Interviewer: How does an antibody cover a surface where hydrophobic side chains sit beside charged ones, without burying a charge that has no partner? That is the problem at this site on a helix-turn-helix transcriptional regulator from Deinococci.

The target sequence is: MTHADDPSRTDPKGNGGKPEQKRVDQDKPLYVISVAAELVDMHPQTLRLYERKGLIEPSRSAGKTRLYSQRNIEQLREIRRLTQELGVNLAGVEEIIRLRQRLDELQSNMEGRISTLQSQLSDHMADLWQRMLPAPEDSEPEEE

The starting antibody Fv is: VH: EVTLKESGPALVKPTQTLTLTCTFSGFSLSDSGDMFGWIRQPPGKALEWLANIILPDYESYNPSLKNRLTISKDTSKNQVVLTMTNMDPVDTATYYCARIDTSLRIVWGQGTMVTVSS VL: DIQMTQSPSSLSASVGDRVTITCLASEDIDGYLAWYQQKPGKAPKLLIYAADSLESGVPSRFSGSGSGTDYTLTISSLQPEDFATYYCQQLFSGPYTFGGGTKVEIK

Modelled complex:
């Protein structure tokens, strides 16, 4: 049972016509520092401090103006939550961010191992299938 | 090319509410990471930033006027709207809308003069 | 709020002179600064954005420079049409404040 008419074949348009879906490329650089700071209710100097400490890595427009992605905004909101809601000092925030990066690396490694095993299984199944096919009928058996 | 045009009343009586509309051409509000705002300039005086909106829904106001200002958007009409309550003769000024893009280039409207008097 | 201190508040100069106008920000604004020219009865006209980028259609005699807290608008050879008031504006942190203006008068 397939949805042959399903438009999801090549294109991410599960909710077509919503402009926000086109903007939600998580890594696309979108916001200058002043806009990013307003979106997260922080002073721009705080964003510069966090960049210097390696807590966020914005891109640069022509090597001059910092541009923040939606992922950067979400990272900044999490830092704000940790500092303001949970009372974590900045050293603790640095450690939490590092631990999350290590967890992400582990998860990526696990996904890679699963993908490798799936590929190996697929290859194995294809090999079994070829062994079950009849030999080409018009060729002399090469004996043995 | 992006253009901005302010519209609203030229004359407002004291205590009334001013509503100004900025209409954009050549640009859609719905997917911008840009900032849009309002600035005023009383005759012979310096420019004063009033309010700004960052899409999709973040608004910020000049603290000295915060309780009198509301900025909003209407994406279906491609408009940004400023409302300022309890107008007083000292609020007589030219009002401008503006857009700040990701290169920090600012596009201004032509301005609309608002006079507050009896 | 970031205060922008613009100096001088006025100046007189002859055609052909090199004119400099300065803006001092109360904190580092990282080059998030614009310069405007305004003639009486007219809307402000953008000259320089991002501290040193020349707006399209603006004569090359105008230039911007500076970093951190200190910024300068330079007119390399003053022309009669440059009689105007000049403003800076920081775009680093809201509210996006303006300098008090510099009135340039040609002798």
């Amino acid at each position: 049972m397939t949805h042959a008419d399903d438009p999801s074949r090549t294109d991410p348009k599960g909710n077509g016509g919503k402009p926000e879906q086109k903007r939600v490329d998580q890594d696309k650089p979108l916001y200058v520092i002043s806009v990013a700071a307003e979106l997260v209710d922080m002073h721009p100097q705080t964003l510069r401090l966090y960049e210097r400490k390696g807590l966020i890595e914005p891109s640069r427009s022509a090597g001059k103006t910092r541009l923040y992605s939606q992922r950067n905004i979400e990272q900044l909101r999490e830092i704000r939550r940790l500092t303001q809601e949970l009372g974590v000092n900045l050293a603790g925030v640095e450690e939490i961010i590092r631990l999350r990066q290590r967890l992400d690396e582990l998860q990526s490694n696990m996904e890679g191992r699963i993908s490798t095993l799936q590929s190996q299984l697929s290859d194995h199944m294809a090999d079994l299938w070829q062994r079950m096919l009849p030999a080409p009928e018009d060729s002399e058996p090469e004996e043995e | 090319e992006v253009t901005l045009k302010e519209s609203g009343p030229a004359l407002v009586k004291p205590t009334q509410t001013l509503t100004l509309t900025c209409t954009f051409s050549g640009f859609s509000l719905s997917d911008s990471g840009d900032m849009f705002g309002w600035i005023r300039q009383p005759p012979g005086k310096a420019l004063e930033w009033l309010a700004n909106i960052i899409l999709p829904d973040y608004e910020s106001y000049n603290p000295s006027l915060k309780n009198r200002l509301t900025i909003s958007k209407d994406t279906s009409k491609n408009q940004v709207v400023l409302t300022m309550t309890n107008m007083d003769p000292v609020d007589t000024a030219t009002y401008y809308c503006a857009r700040i893009d990701t290169s920090l280039r600012i596009v201004w409207g032509q301005g609309t003069m608002v006079t507050v008097s009896s | 709020d970031i205060q922008m201190t613009q100096s001088p508040s006025s100046l007189s100069a002859s055609v052909g002179d090199r004119v400099t106008i300065t803006c001092l920000a109360s904190e580092d604004i990282d080059g998030y600064l614009a310069w405007y020219q305004q003639k009486p009865g007219k809307a402000p006209k953008l000259l320089i954005y991002a501290a040193d980028s020349l707006e399209s259609g603006v004569p090359s005699r105008f230039s911007g420079s500076g970093s951190g807290t200190d910024y300068t608008l330079t007119i390399s050879s003053l022309q009669p049409e440059d009689f105007a008031t000049y403003y800076c504006q920081q775009l680093f942190s809201g509210p996006y404040t303006f300098g008090g203006g510099t009135k340039v008068e040609i002798k």

Designer: It has to match both shape and polarity. All structures and binding outcomes here are computed, not measured. HC and LC mark the binder's heavy and light chains, each numbered sequentially. Each trial is compared with the parent sequence, the best design so far.

Interviewer: If we make LC p.Tyr32Phe, do we lose affinity?

Designer: No, predicted affinity is kept. In CDR-L1, tyrosine rests against target Ile33 and Thr65, while phenylalanine retains only Ile33. The hydroxyl seems dispensable in this background, but removing it gains nothing, so the parent sequence stays.

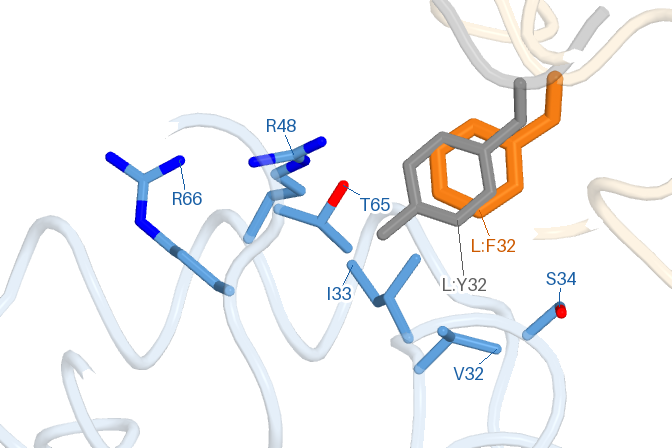
LC p.Tyr32Phe near target Ile33 and Thr65, with the old side chain gray, the new one orange and target residues blue. Dashes in these pictures mark polar contacts in a single prediction; the text counts only contacts that most of the models share.

Interviewer: Characterise the effect of HC p.Leu55Ala / LC p.Ser53Asp on binding.

Designer: Neutral: modelled binding is essentially unaltered. HC Leu55 in CDR-H2 only grazes target Leu39, so alanine has little to lose. LC position 53 in CDR-L2 makes no lasting contact either way. Neither swap is kept.

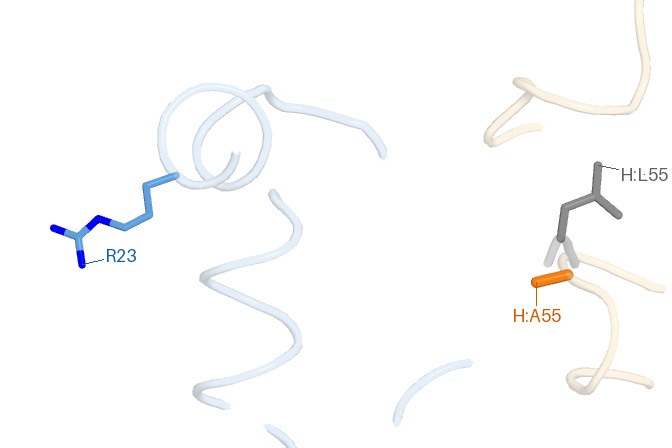
HC p.Leu55Ala, shown with target Arg23.

Interviewer: What does HC p.Asp31Thr / HC p.Ser60Asn / LC p.Phe92Gly do to affinity?

Designer: It lowers predicted affinity sharply, and the variant cannot be placed reliably. In the parent sequence, LC Phe92 in CDR-L3 nestles among target Ile33, Pro44, Gln45 and Arg48, whereas HC Asp31 is free of the target and HC Ser60 just brushes its Glu38. Losing the ring is the likeliest cause, though that swap is not isolated.

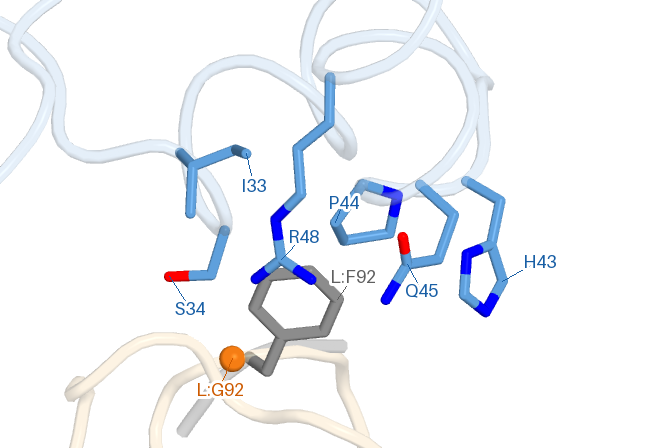
LC p.Phe92Gly among target Ile33, Pro44, Gln45 and Arg48.

Interviewer: Do we lose affinity with HC p.Ser32Tyr / HC p.Ser60Gly?

Designer: No, we are predicted to gain it, and both swaps enter the parent sequence. The CDR-H1 tyrosine reaches target Val24 and Leu30, where serine holds nothing. HC position 60 still skims target Glu38, which LC Tyr96 now leans against. Added hydrophobic contact may help, but either swap could be responsible.

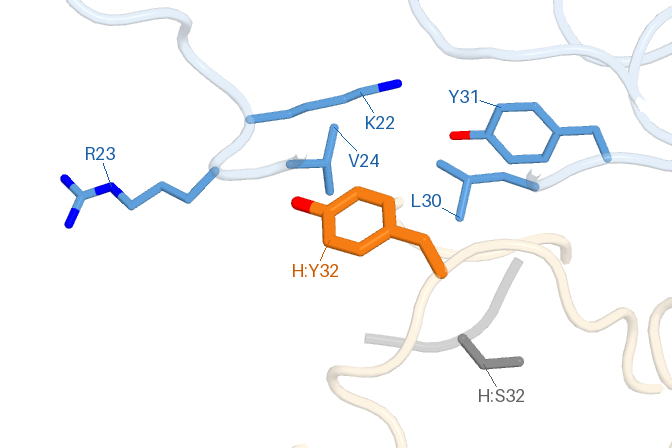
HC p.Ser32Tyr with target Val24, Leu30 and Tyr31.

Interviewer: How would you characterise HC p.Gly60Ser / HC p.Thr102Arg / LC p.Ser53Asn?

Designer: Favourable: computed binding improves, and all three carry forward. In CDR-H3, threonine only grazes target Leu30, Val32 and Leu67. The longer arginine lies against Leu30 and hydrogen-bonds to its backbone, plausibly suiting a spot that offers both carbon surface and a polar partner. The restored HC Ser60 still brushes target Glu38, and LC Asn53 now just reaches target Gly63. Elsewhere, LC Tyr32 and Tyr96 gain hydrogen bonds to the target's Arg66 backbone and Ser34, respectively. No single swap can take the credit.

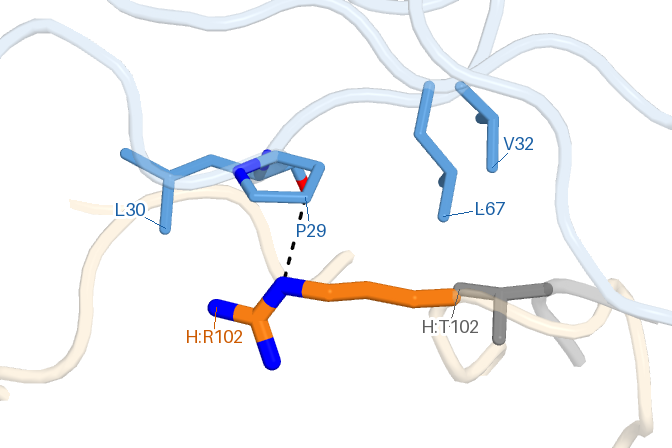
HC p.Thr102Arg with target Pro29, Leu30, Val32 and Leu67.

Interviewer: What happens to affinity with HC p.Gly33Ser / HC p.Pro56Glu / LC p.Phe92Leu?

Designer: It falls steeply in the prediction. Leucine keeps only target Pro44 from the phenylalanine's neighbours. HC Ser33 settles against target Tyr31, HC position 56 stays out of contact, and HC Arg102 shifts its hydrogen bond from the backbone of target Leu30 to that of Pro29. Leucine may be too small to replace the ring, though its companions could contribute.

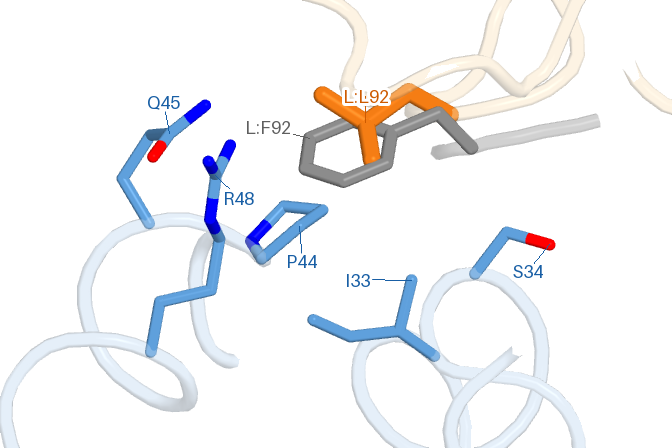
LC p.Phe92Leu with target Ile33, Pro44, Gln45 and Arg48.

Interviewer: If we make LC p.Gly94Ala / LC p.Tyr96Ala, does affinity drop?

Designer: No, it is expected to hold, and the parent sequence stays. Trimming this CDR-L3 tyrosine removes hydrogen bonds to target Ser34 and Glu38, while LC Ala94 meets Glu38 more firmly than glycine does. The new methyl may offset the loss, or those bonds may be worth little.

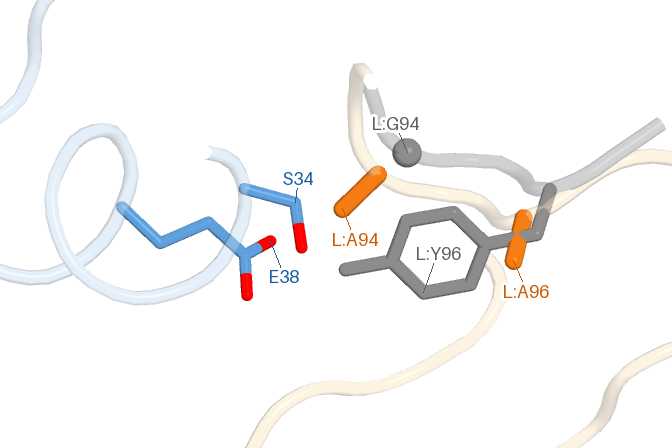
LC p.Gly94Ala / LC p.Tyr96Ala with target Ser34 and Glu38.

Interviewer: Characterise the effect of HC p.Tyr32Ser.

Designer: Favourable: predicted binding improves, so serine returns to the parent sequence. Tyrosine's contact with target Val24 gives way to a light touch on Leu30, and on the other chain LC Tyr32 gains a further hydrogen bond to target Arg66. The bulky CDR-H1 residue is unhelpful in this background, despite arriving in a favourable pair, and its own contacts do not explain why.

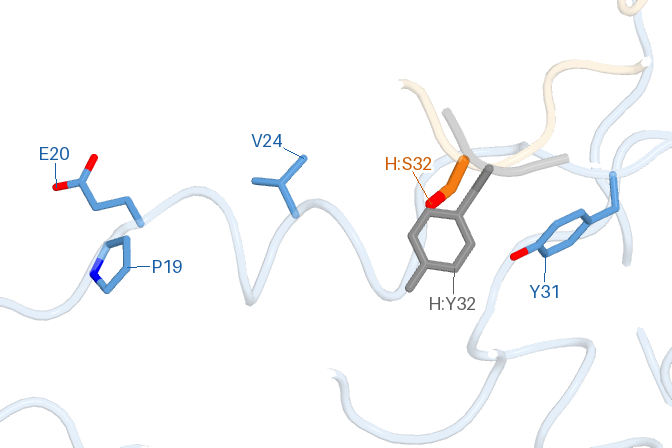
HC p.Tyr32Ser with target Val24 and Tyr31.

Interviewer: What does HC p.Pro56Gln / LC p.Asp30Gln / LC p.Phe92Tyr do to affinity?

Designer: It greatly lowers modelled affinity. LC Asp30 in CDR-L1 forms salt bridges with target Arg48 and Arg66. Neutral glutamine still touches and hydrogen-bonds to Arg48 but forms neither bridge, and LC Asp28 loses its own. LC Tyr92 keeps target Ile33 and Pro44 and hydrogen-bonds to Gln45, but leaves Arg48. HC position 56 remains unengaged. Lost charge pairing is a plausible cause, as is the added hydroxyl.

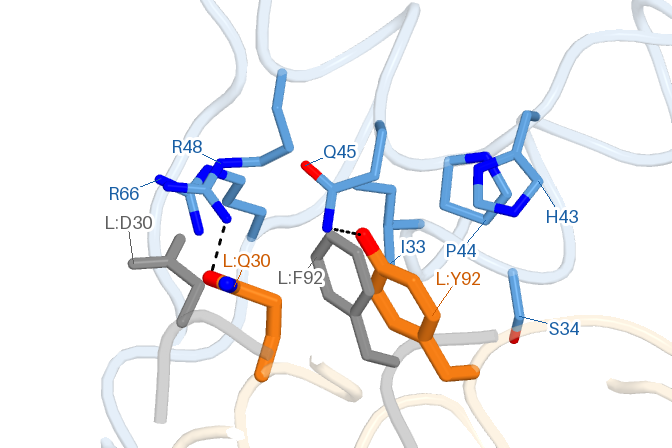
LC p.Asp30Gln / LC p.Phe92Tyr with target Gln45, Arg48 and Arg66.

Interviewer: Do we lose affinity with LC p.Tyr96Phe?

Designer: Yes, predicted affinity falls a long way. The ring still lies against target Ser34 but cannot hydrogen-bond to it. HC Arg102 also loses target Leu67, and LC Tyr32 loses a bond to target Arg66. Since alanine is tolerated here alongside LC Ala94, the missing bond is an incomplete explanation. Perhaps a ring beside that serine is costly unless it carries a hydroxyl.

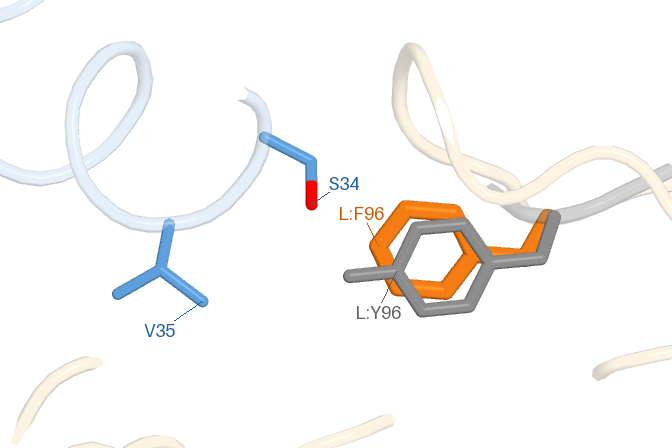
LC p.Tyr96Phe with target Ser34 and Val35.

Interviewer: Describe the effect of HC p.Asp57Leu / LC p.Asp30Glu on binding.

Designer: Unfavourable: computed binding suffers badly. Glutamate preserves the salt bridges to target Arg48 and Arg66, but the binder shifts, LC Asp28 loses its bridge to Arg48, and LC Tyr32 loses its bonds to Arg66. HC position 57 has no stable contact before or after. The longer acid may displace its neighbours, although an indirect effect of leucine remains possible.

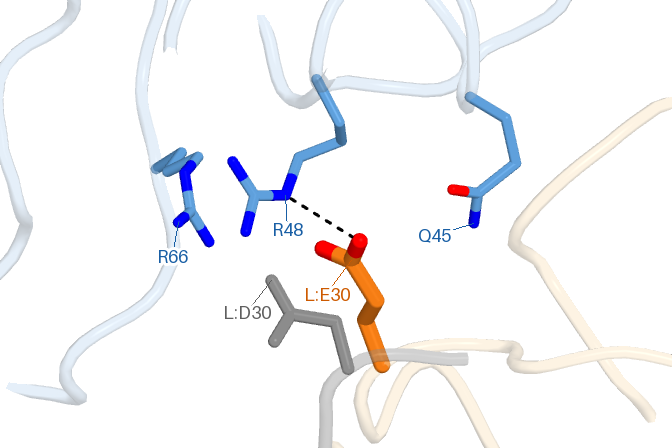
LC p.Asp30Glu with target Gln45, Arg48 and Arg66.

Interviewer: What does LC p.Asp28Asn / LC p.Tyr96Asn do to affinity?

Designer: It lowers it severely in the prediction, leaving no trustworthy bound structure. LC Asp28 normally pairs with target Arg48 and uses its backbone to bond to target Gln45, while LC Tyr96 holds target Ser34. The lost charge, the changed residue beside Ser34, or both could be responsible.

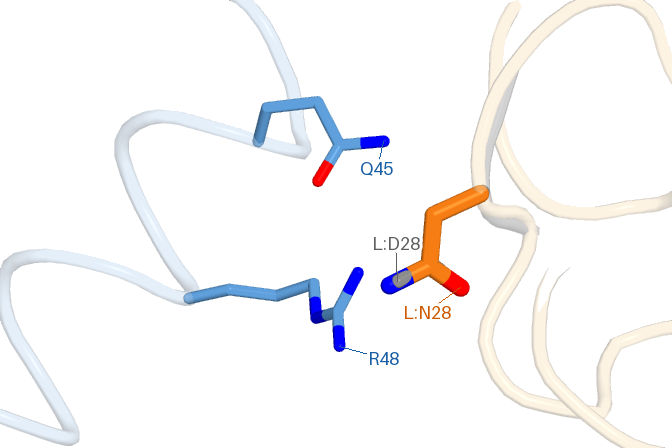
LC p.Asp28Asn, overlaid on the parent sequence's pose, with target Gln45 and Arg48.

Interviewer: If we make HC p.Tyr58Gly / LC p.Leu91Ile, do we lose affinity?

Designer: Yes, modelled affinity falls. The CDR-H2 tyrosine covers target Glu38 and Leu39, and glycine reaches neither. LC position 91 goes from grazing target Ser34 to bonding with it through its own backbone, but the binder moves, losing contacts with target Arg66 and Leu67. HC position 58 may serve as a brace, though the swaps are not separated.

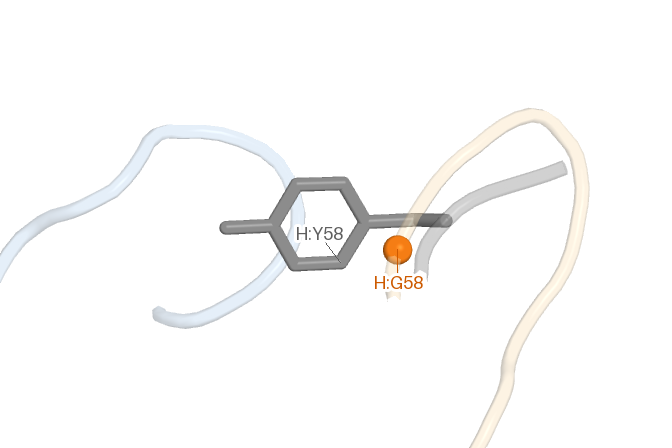
HC p.Tyr58Gly, with the old binder overlaid on the new pose and no target residue close enough to draw.

Interviewer: Characterise HC p.Asp57Arg / HC p.Tyr58Leu / LC p.Gly94Ile.

Designer: Neutral: predicted binding is about the same, so none is adopted. Leucine covers target Glu38 and Leu39 as tyrosine does, suggesting that nonpolar bulk suffices. HC position 57 stays unengaged. LC Ile94 presses on target Ser34 and Glu38, which glycine only skims, while LC Ser93 loses target Pro44.

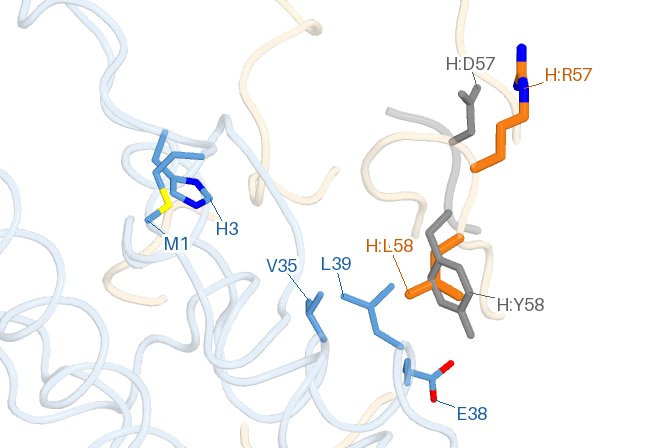
HC p.Asp57Arg / HC p.Tyr58Leu with target Val35, Glu38 and Leu39.

Interviewer: What does HC p.Leu104Gly do to affinity?

Designer: It cuts computed affinity drastically, and no dependable binding arrangement emerges. This CDR-H3 leucine sits against target Val32 and Thr65. Because the swap comes alone, the loss belongs to this position, probably through missing hydrophobic packing or a more flexible loop.

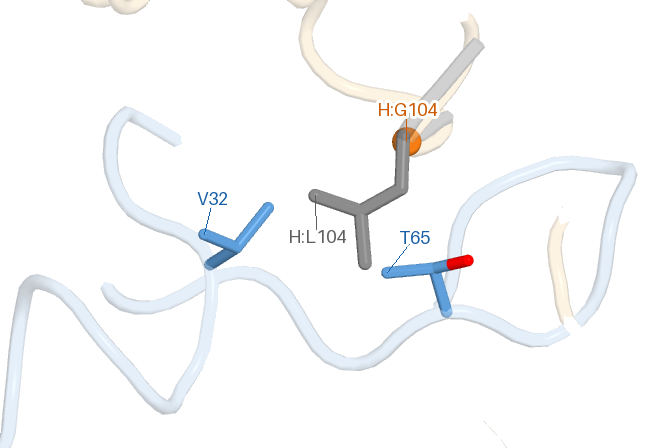
HC p.Leu104Gly with target Val32 and Thr65.

Interviewer: Do we lose affinity with HC p.Ser60Leu / HC p.Leu104Phe / LC p.Asp30Ser?

Designer: Yes, the predicted loss is large, and the new contacts cannot be assigned. In the parent sequence, HC Ser60 now hydrogen-bonds to target Glu38, HC Leu104 fits against target Val32 and Thr65, and LC Asp30 pairs with target Arg48 and Arg66. A lost hydroxyl, a bulkier side chain and a lost charge could each contribute.

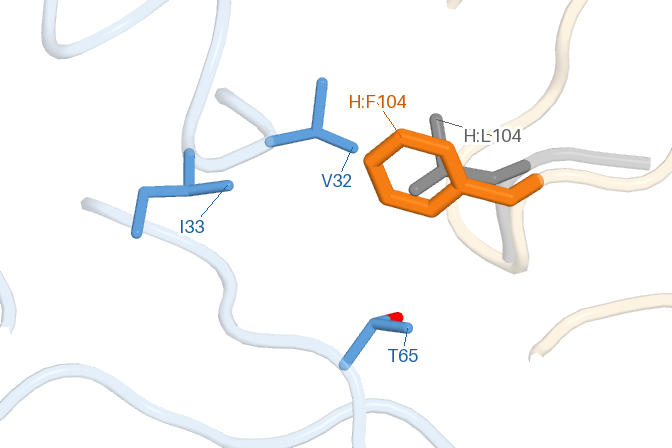
HC p.Leu104Phe, overlaid on the parent sequence's pose, with target Val32, Ile33 and Thr65.

Interviewer: Which design ranks best overall?

Designer: The parent sequence reached with HC p.Tyr32Ser, which is predicted to bind far better than the start, with a confidently modelled interface. Its net swaps are HC p.Thr102Arg / LC p.Ser53Asn.

Its sequence is: VH: EVTLKESGPALVKPTQTLTLTCTFSGFSLSDSGDMFGWIRQPPGKALEWLANIILPDYESYNPSLKNRLTISKDTSKNQVVLTMTNMDPVDTATYYCARIDRSLRIVWGQGTMVTVSS VL: DIQMTQSPSSLSASVGDRVTITCLASEDIDGYLAWYQQKPGKAPKLLIYAADNLESGVPSRFSGSGSGTDYTLTISSLQPEDFATYYCQQLFSGPYTFGGGTKVEIK

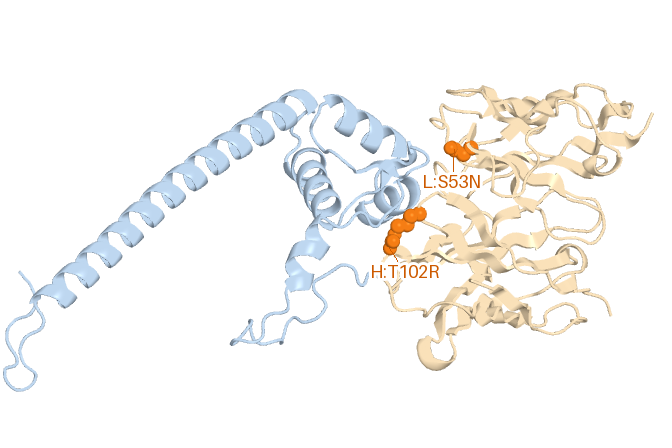
The final complex, with the target pale blue, the binder pale orange and the side chains from HC p.Thr102Arg / LC p.Ser53Asn as orange spheres.

Interviewer: What does this target want from a binder?

Designer: The predictions favour hydrophobic packing flanked by matched polar groups. HC Leu104 covers target Val32 and Thr65, LC Phe92 fits between target Ile33 and the helix bearing Pro44, and tyrosine or leucine at HC position 58 covers target Glu38 and Leu39. The long HC Arg102, favoured together with LC Asn53, reaches target Leu30 and Leu67. Short acids at LC positions 28 and 30 meet the basic patch of target Arg48 and Arg66, supported by LC Tyr32. The hydroxyls of LC Tyr96 and HC Ser60 meet target Ser34 and Glu38, respectively.

The clearest things to avoid are glycine at HC position 104 and phenylalanine at LC position 96. Combined swaps also argue, less directly, against replacing LC Phe92, neutralising either aspartate, lengthening LC Asp30 or stripping HC position 58 of its side chain. Even chemically similar replacements can carry a large predicted cost here.